# Side-chain choices for an antibody against a Thermoproteaceae oxidoreductase

How can an antibody grip a surface that water already solvates well? This site on a Thermoproteaceae oxidoreductase consists largely of strands rich in charged and polar side chains, and a binder must compensate for the water it displaces.

Target: MKIYEVKGPCPELGVTLARIAAELGEGEEALVVSKWRYVINDLKNSASLLGLEIVAVQEQGDRVQVVVKKSRQALHL

Starting antibody Fv: VH: QITLKESGPTLVKPTQTLTLTCTVSGFSLTENLVHWIRQPPGKALEWLGVILDLDFTYYNAAFMSRLTITKDNSKNQVVLTMNNMDPVDTATYYCARSKKNTTIIDYWGQGTLVTVSS VL: DIQMTQSPSSLSASVGDRVTITCKASQDIRKNLAWYQQKPGKAPKLLIYDATTLQTGVPDRFSGSGYGTDFTFTISSLQPEDIATYFCQQSARLPLTFGQGTKLEIK

Structure prediction before any mutation:
């Protein structure tokens, strides 16, 4: 499983999502981790634009982890 | 040159808390992840959990109510704490490494046998 | 959780034989499979990751193949030092899960 860390505020999430979209194959899952709580809401709002599906979300205080999956369907963006 | 070594008690009584320390050398805990895995005698390996950078932990759901993993980057140590030990928890306990961007385990400690008996 | 089913559970072969071990995942794991060698009283050693990629320092008599759910580990010419238990492990999802192992003995 590939693991991606979002290390700071914007634009770090956008850069990370672009890397995930380029590096994941169709149907492949990855783990996104961050100490930045904004990541959850911003992922929910933007992941689909890059053909990414949120599979699971877990929070631990101010720390977050999100499992994302590259869509098996053609990217419509 | 990359090494992991488990240390702690080899005999624990039922209901007691097990504490194991993994001491690492040849790599940084900020660039690598440490996993805990156990092997009951004659059984398959069981993954217990991992501690990530930022001290985020991911535990196997089967153990997460009893399990705590912590680390001290300056001491090169990762600590496993497991509460309420039972004879079925008798196993060889390993710590193991993956690079921080993956869950592929590439180096293992030698393991330590922990026996839980009254 | 992803279950890993490994076969056979034990195997006896002669030096120079070709040995094949299989591993099946309960879900599609793409290429996210590793093979380990564990000698008695020793830690597991990584031989192959990403189903087919040989770890640095591992002899080329070891190989892996497969994609999705069905995976094969092969020793092309068995050597005396290959006495060990061999495990598959999926790295696609947490919790990481392992095959039950294949004990390899030499006749």
């Amino acid at each position: 499983m590939k693991i991606y860390e979002v290390k700071g505020p914007c634009p770090e999430l956008g850069v990370t999502l672009a890397r995930i979209a380029a590096e994941l194959g169709e149907g492949e899952e990855a783990l996104v981790v961050s100490k930045w709580r904004y990541v959850i809401n911003d992922l929910k709002n933007s992941a689909s634009l890059l053909g990414l599906e949120i599979v699971a979300v877990q929070e631990q205080g101010d720390r977050v982890q999100v499992v994302v999956k590259k869509s098996r369907q053609a990217l419509h963006l | 040159q990359i090494t992991l070594k488990e240390s702690g008690p080899t005999l624990v009584k039922p209901t007691q808390t097990l504490t194991l320390t993994c001491t690492v050398s040849g790599f940084s805990l900020t660039e690598n992840l440490v996993h805990w895995i156990r092997q009951p005698p004659g059984k398959a390996l069981e993954w217990l959990g991992v501690i990530l950078d930022l001290d985020f932990t991911y535990y196997n759901a089967a153990f997460m109510s009893r399990l705590t993993i912590t680390k001290d980057n300056s001491k090169n140590q990762v600590v496993l704490t497991m509460n309420n030990m039972d004879p079925v928890d008798t196993a060889t306990y390993y710590c193991a490494r993956s690079k921080k961007n993956t869950t592929i385990i590439d180096y293992w400690g030698q393991g330590t046998l922990v026996t839980v008996s009254s | 959780d992803i279950q890993m089913t490994q076969s056979p559970s034990s195997l006896s072969a002669s030096v120079g034989d070709r040995v094949t071990i299989t591993c099946k995942a309960s879900q599609d794991i793409r290429k996210n499979l590793a093979w380990y060698q564990q000698k008695p009283g020793k830690a597991p050693k990584l031989l192959i990751y990403d189903a087919t990629t040989l770890q640095t320092g591992v002899p080329d008599r070891f190989s892996g193949s497969g994609y999705g759910t069905d995976f094969t580990f092969t020793i092309s010419s068995l050597q005396p030092e290959d006495i060990a238990t061999y495990f598959c492990q999926q790295s696609a999802r947490l919790p990481l899960t392992f095959g039950q192992g294949t004990k390899l003995e030499i006749k």

Every gain, loss or lack of change described here is a computed estimate, and the structures are likewise modelled rather than measured. Antibody residues are marked HC (heavy chain) or LC (light chain), and unmarked residues are the target's. Numbering is sequential along each chain. Each candidate is compared with the parent sequence, the best design up to that point.

## HC Asn101Val

In CDR-H3, HC Asn101 makes a backbone-to-backbone hydrogen bond with Ile3. How does valine fare here?

It underperforms in silico. The model settles on no reliable pose; perhaps a β-branched side chain disfavors the loop shape needed for pairing.

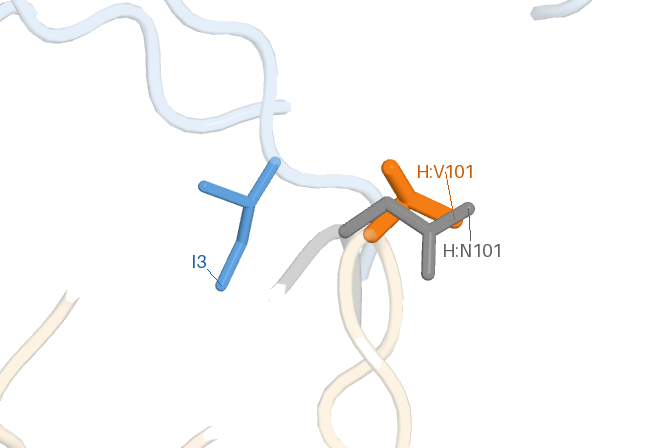
HC Asn101Val near Ile3, with the old side chain gray, the new one orange and target residues blue. Each close-up shows one of several predicted models, with close polar atoms joined by dashes; the description keeps to bonds found in a majority of the models.

## HC Phe56Arg

HC Phe56, in CDR-H2, rests against Arg63. What happens when arginine replaces it?

The substitution is predicted to be deleterious. The antibody's placement becomes uncertain, plausibly because a packing ring gives way to a charge that repels Arg63.

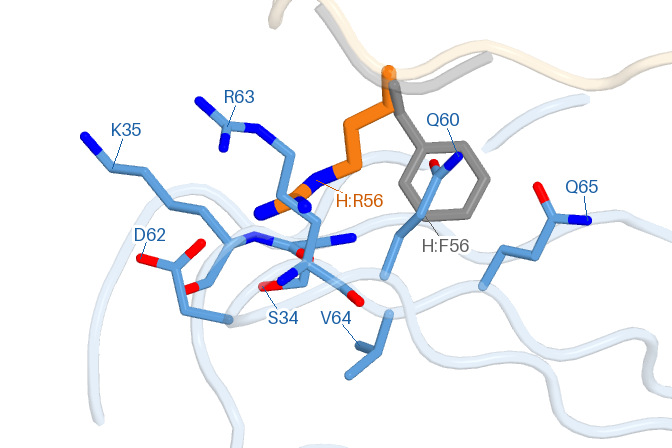
HC Phe56Arg laid onto the parent's pose, near Gln60, Arg63 and Gln65.

## HC Tyr58Asn

HC Tyr58, also in CDR-H2, only grazes Gln58 and Gln65. What does asparagine do?

The modelled interface improves, and the substitution is carried forward. HC Asn58 hydrogen-bonds to Gln65, suggesting that a short amide suits this polar patch better than a bulky ring.

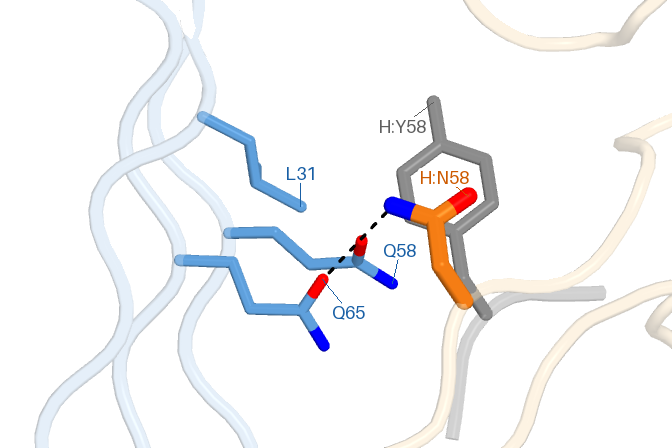
HC Tyr58Asn with Leu31, Gln58 and Gln65.

## LC Leu94Tyr

In CDR-L3, LC Leu94 lies against Met1. How does tyrosine compare?

This candidate is less likely to bind, by the model. Tyrosine still touches Met1, so the contacts leave the loss unexplained.

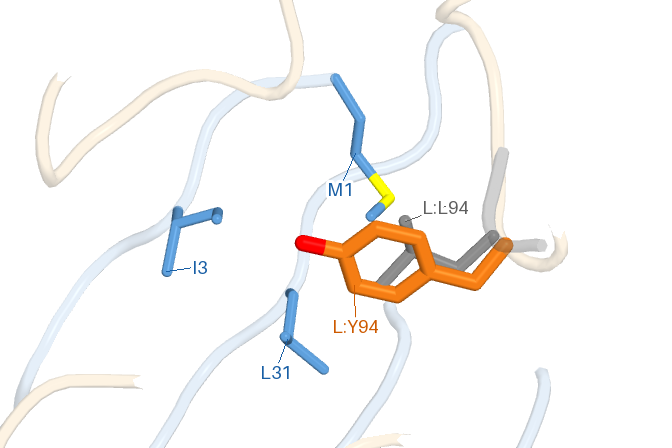
LC Leu94Tyr with Met1, Ile3 and Leu31.

## HC Leu54Asp

HC Leu54 of CDR-H2 leans on Lys35. What follows from placing aspartate here?

The modelled interface deteriorates. Aspartate finds no stable partner, and the antibody shifts. New contacts include hydrogen bonds from the HC backbone to Arg63 and Gln60, but bonds to Gln65 and the packing of HC Thr103 against Met1 disappear. The rearrangement seems to cost more than it returns.

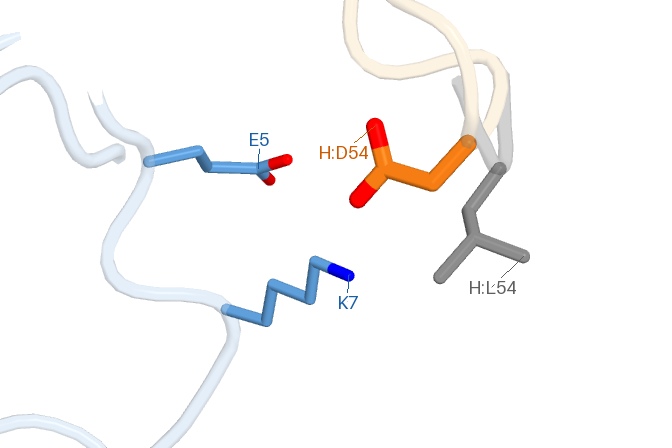
HC Leu54Asp near Glu5 and Lys7, with the parent laid onto the new pose.

## HC Asn101Phe

HC Asn101 pairs with the backbone of Ile3. What is the effect of phenylalanine?

It is predicted to be damaging. The backbone bond survives, so that contact does not explain the result. Since valine also loses ground, the loop may prefer a small polar residue.

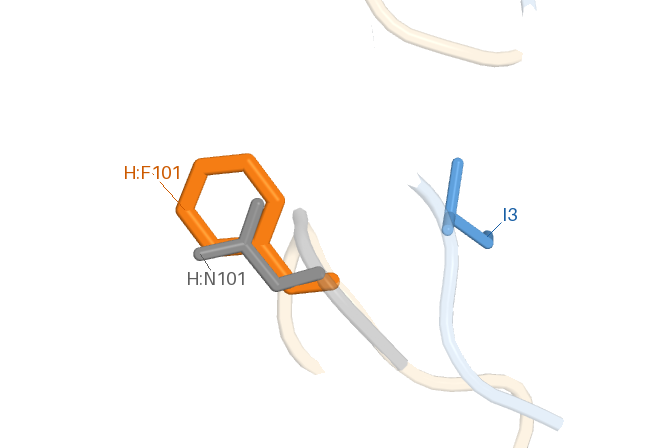
HC Asn101Phe beside Ile3.

## HC Thr102Ala

HC Thr102 of CDR-H3 only brushes Met1 and Ile3. Does trimming it to alanine matter?

The candidate underperforms in silico. Alanine makes the same faint contacts, which offer no explanation; threonine may help shape the loop.

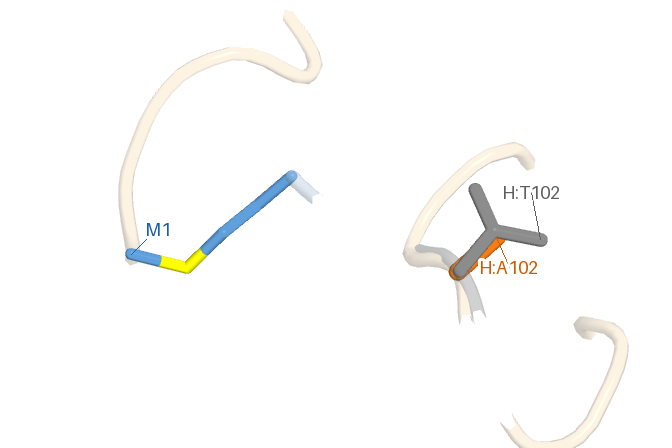
HC Thr102Ala beside Met1.

## LC Arg30Glu

In CDR-L1, LC Arg30 touches Gly25, hydrogen-bonds to the Glu26 backbone, and lies against Glu28 in a salt bridge. What does reversing its charge with glutamate do?

The model makes binding far less likely. No dependable pose emerges, probably because the new carboxylate is repelled by this acidic stretch.

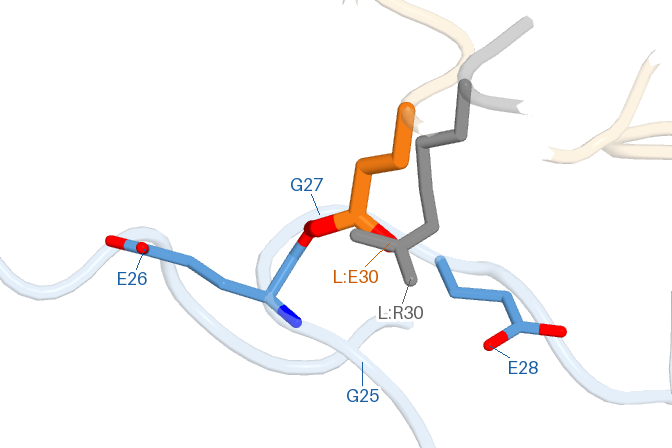
LC Arg30Glu with Gly25, Glu26, Gly27 and Glu28.

## LC Arg30His

What if histidine takes the place of LC Arg30 against Gly25, Glu26 and Glu28?

The substitution is predicted to be neutral, and the parent sequence keeps arginine. Histidine loses the salt bridge but preserves the Glu26 backbone bond and contacts Gly27 and Glu28, while LC Asn32 gains a hydrogen bond to Glu28. Together these appear to compensate.

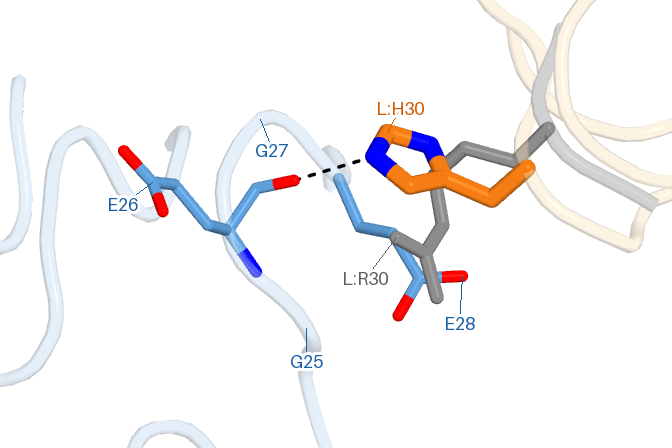
LC Arg30His beside the stretch from Gly25 to Glu28.

## HC Lys100Phe

HC Lys100, in CDR-H3, sits near the like charge of Lys7. How does uncharged phenylalanine perform?

It underperforms in silico. The ring finds no lasting contact, although HC Leu54 now touches Glu5. Any relief of repulsion may be outweighed by leaving a hydrophobic group without a partner.

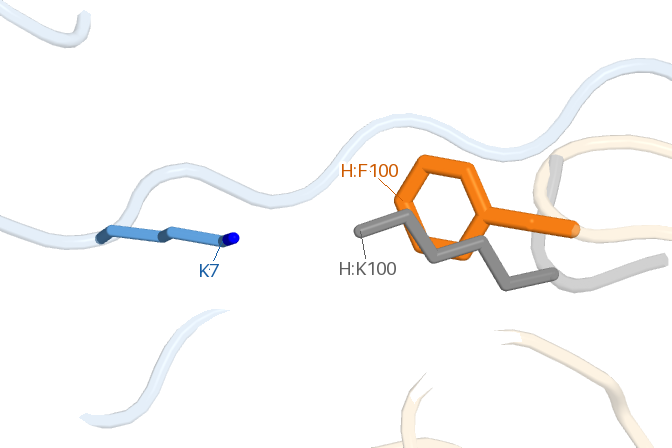
HC Lys100Phe near Lys7.

## LC Arg30Tyr

LC Arg30 bonds to the Glu26 backbone and pairs with Glu28. What does tyrosine make of this position?

The modelled interface deteriorates. Tyrosine rests on Gly27 and Glu28 and hydrogen-bonds to Arg72, which also gains a salt bridge with LC Asp28. However, both the Glu28 salt bridge and the Glu26 bond are gone. Histidine keeps the latter, which suggests that it matters.

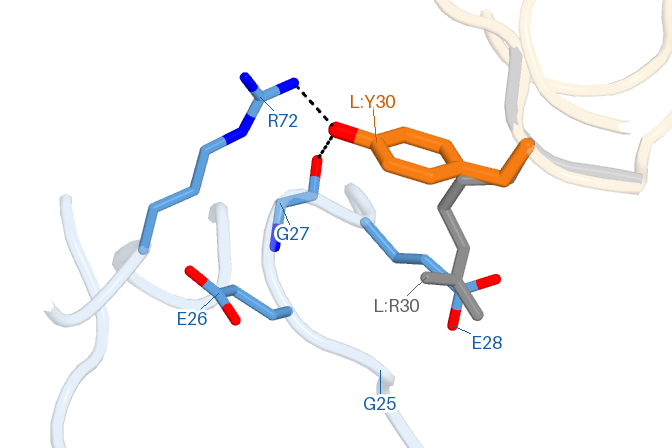
LC Arg30Tyr with Gly25 to Glu28 and Arg72.

## HC Asp53Trp

HC Asp53 of CDR-H2 lies near Glu5, another negative charge. What happens with tryptophan?

The substitution is predicted to be beneficial and joins the parent sequence. Tryptophan packs against Ile3 and Glu5 and hydrogen-bonds to Glu5, though LC Leu94 loses touch with Met1. The indole likely removes repulsion while supplying both a broad surface and a donor.

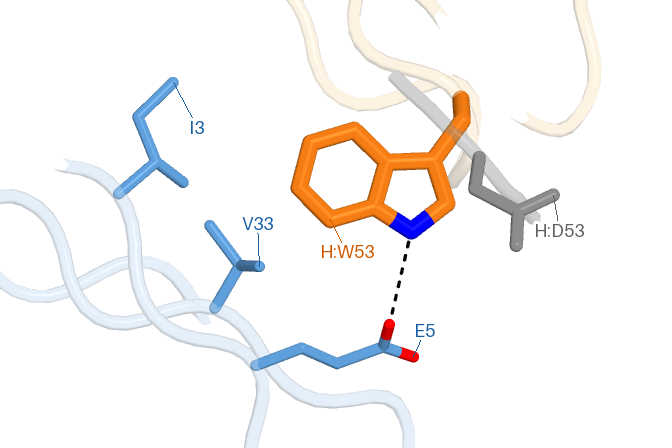
HC Asp53Trp with Ile3, Glu5 and Val33.

## HC Thr103Phe

In CDR-H3, HC Thr103 nestles against Met1 and Ile3, bonding to the Met1 backbone through both its own backbone and its hydroxyl. How does phenylalanine compare?

By the model, binding becomes less likely. The ring reaches Met1, Ile3 and Leu31, and LC Arg93 gains a bond to the Gly27 backbone, but this position's hydrogen bonds to Met1 vanish. Extra packing apparently cannot replace them.

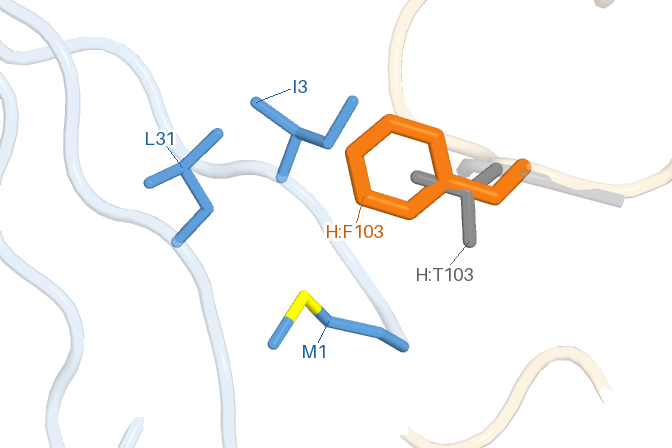
HC Thr103Phe with Met1, Ile3 and Leu31.

## HC Leu54Asp beside HC Trp53

With tryptophan next door, HC Leu54 touches Glu5, and its backbone hydrogen-bonds to Arg63. What does aspartate do in this setting?

It outperforms the parent sequence in silico and is retained. HC Asp54 keeps the backbone bond and settles against Arg63, whose positive charge plausibly suits it. Earlier, the same substitution put it beside HC Asp53, near Glu5. Tryptophan may have relieved that crowding of acids and steadied the loop.

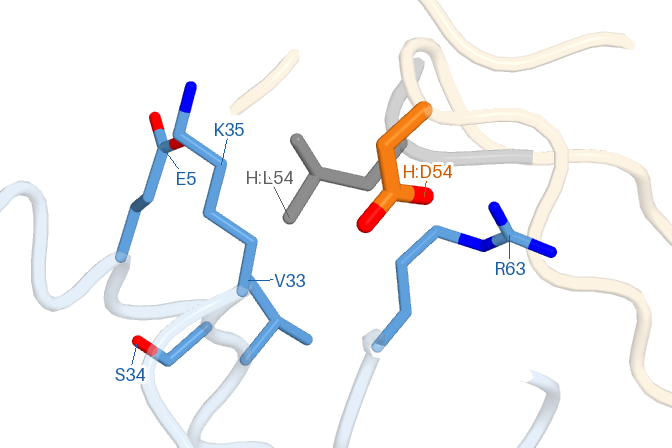
HC Leu54Asp with Glu5, Val33, Lys35 and Arg63.

## HC Lys100Arg

HC Lys100 now forms a salt bridge with Glu5 while remaining near Lys7. Does arginine change anything?

It is predicted to be tolerated, with no clear gain, so lysine stays. Arginine has the same charged neighbors, although HC Trp53 loses its hydrogen bond to Glu5. Either cation seems to serve.

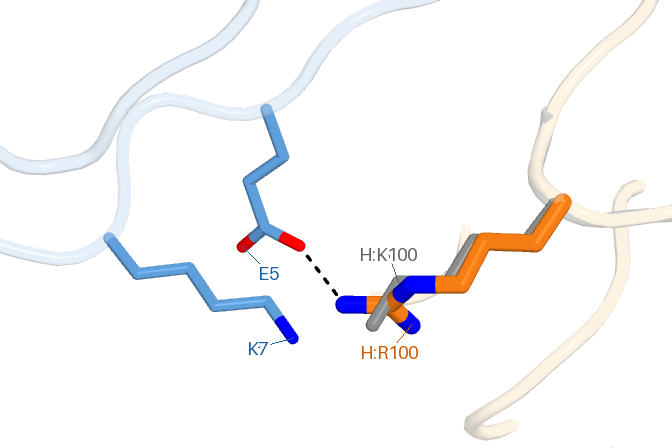
HC Lys100Arg with Glu5 and Lys7.

## HC Phe56Met

HC Phe56 now spans Gln58 to Gln60 and Arg63 to Gln65. How does flexible methionine fare?

The substitution is predicted to be deleterious. Methionine covers only Arg63 to Gln65, although the HC Thr57 backbone bonds to Gln65 and LC Leu94 regains Met1. A flat ring probably bridges the two strands better.

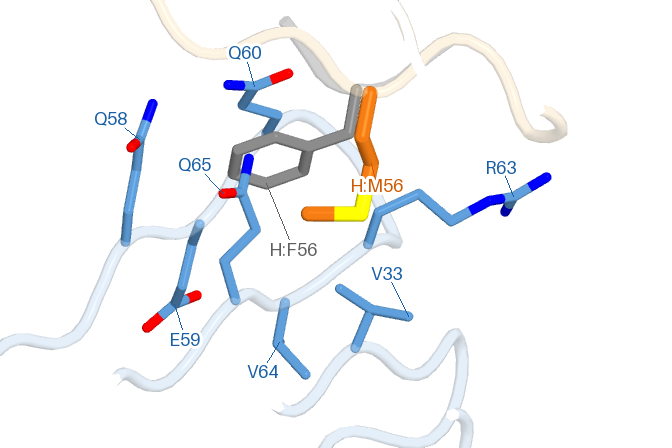
HC Phe56Met with Val33, Gln58 to Gln60 and Arg63 to Gln65.

## LC Arg93Ile

LC Arg93 of CDR-L3 lies along Glu29 in a salt bridge, close to the like-charged Lys69. What is the effect of isoleucine?

The modelled interface deteriorates sharply. Isoleucine still touches Glu29, but the salt bridge is lost, the pose moves, and HC Trp53 no longer hydrogen-bonds to Glu5. Attraction to Glu29 seems to outweigh any repulsion from Lys69.

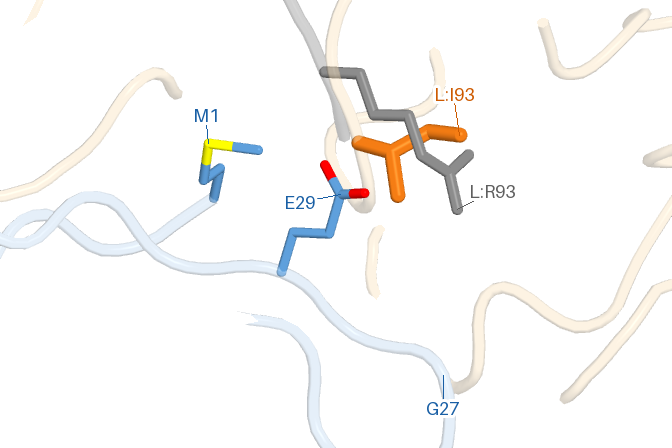
LC Arg93Ile with Met1, Gly27 and Glu29.

## LC Arg93Asn

What if polar asparagine replaces LC Arg93 opposite Glu29?

This is predicted to be highly damaging. Contact with Glu29 persists, yet the salt bridge and the bond from HC Trp53 to Glu5 again disappear. Polarity alone appears to be no substitute for arginine's charge and reach.

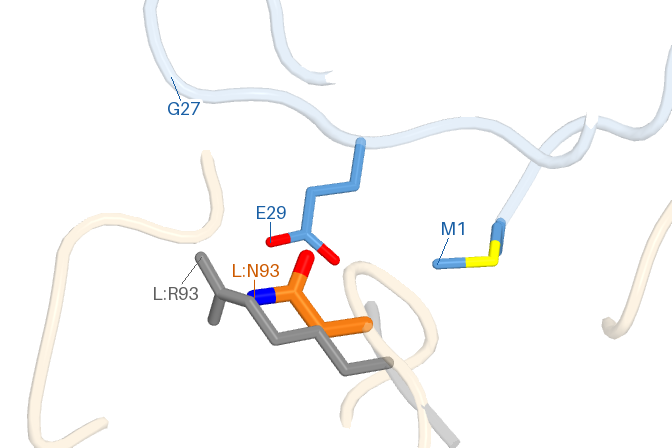
LC Arg93Asn with Met1, Gly27 and Glu29.

## HC Asp53Trp + Leu54Asp + Tyr58Asn

The best design carries these three CDR-H2 substitutions. It far outperforms the starting antibody in silico, and its interface is predicted with confidence.

Final sequence: VH: QITLKESGPTLVKPTQTLTLTCTVSGFSLTENLVHWIRQPPGKALEWLGVILWDDFTNYNAAFMSRLTITKDNSKNQVVLTMNNMDPVDTATYYCARSKKNTTIIDYWGQGTLVTVSS VL: DIQMTQSPSSLSASVGDRVTITCKASQDIRKNLAWYQQKPGKAPKLLIYDATTLQTGVPDRFSGSGYGTDFTFTISSLQPEDIATYFCQQSARLPLTFGQGTKLEIK

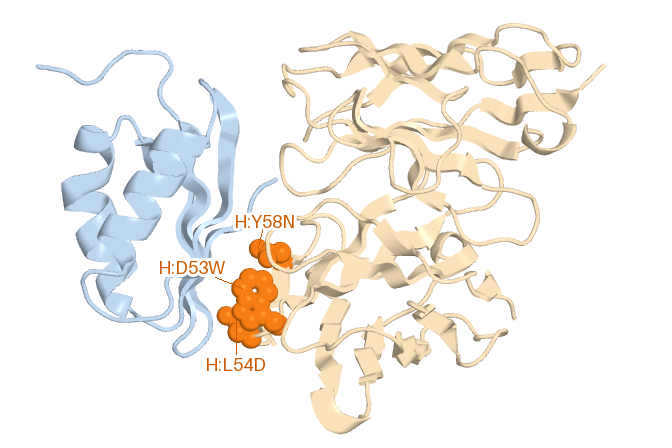
The whole final complex, with the target pale blue, the antibody pale orange and the substituted side chains as orange spheres.

## What this target wants from a binder

The predictions favor hydrogen bonds to the backbone of the target's N-terminus, with HC Asn101 at Ile3, and HC Thr103 and LC Ser91 at Met1. They favor aromatic rings where there is a surface to cover: HC Trp53 over Ile3, Glu5 and Val33, and HC Phe56 across the strands around Gln60 and Arg63. Short polar residues suit the neighboring positions, with HC Asn58 at Gln65 and, once HC Trp53 is present, HC Asp54 at Arg63.

The target's glutamates are best met by cations or hydrogen-bond donors. The model prefers LC Arg93 at Glu29, lysine or arginine at HC position 100 near Glu5, and arginine or histidine at LC position 30 to reach the Glu26 backbone.

The largest predicted penalties come from glutamate at LC position 30 and uncharged replacements for LC Arg93. The predictions also discourage hydrophobic substitutions at HC positions 100 to 103, arginine or methionine at HC position 56, and tyrosine at LC position 94.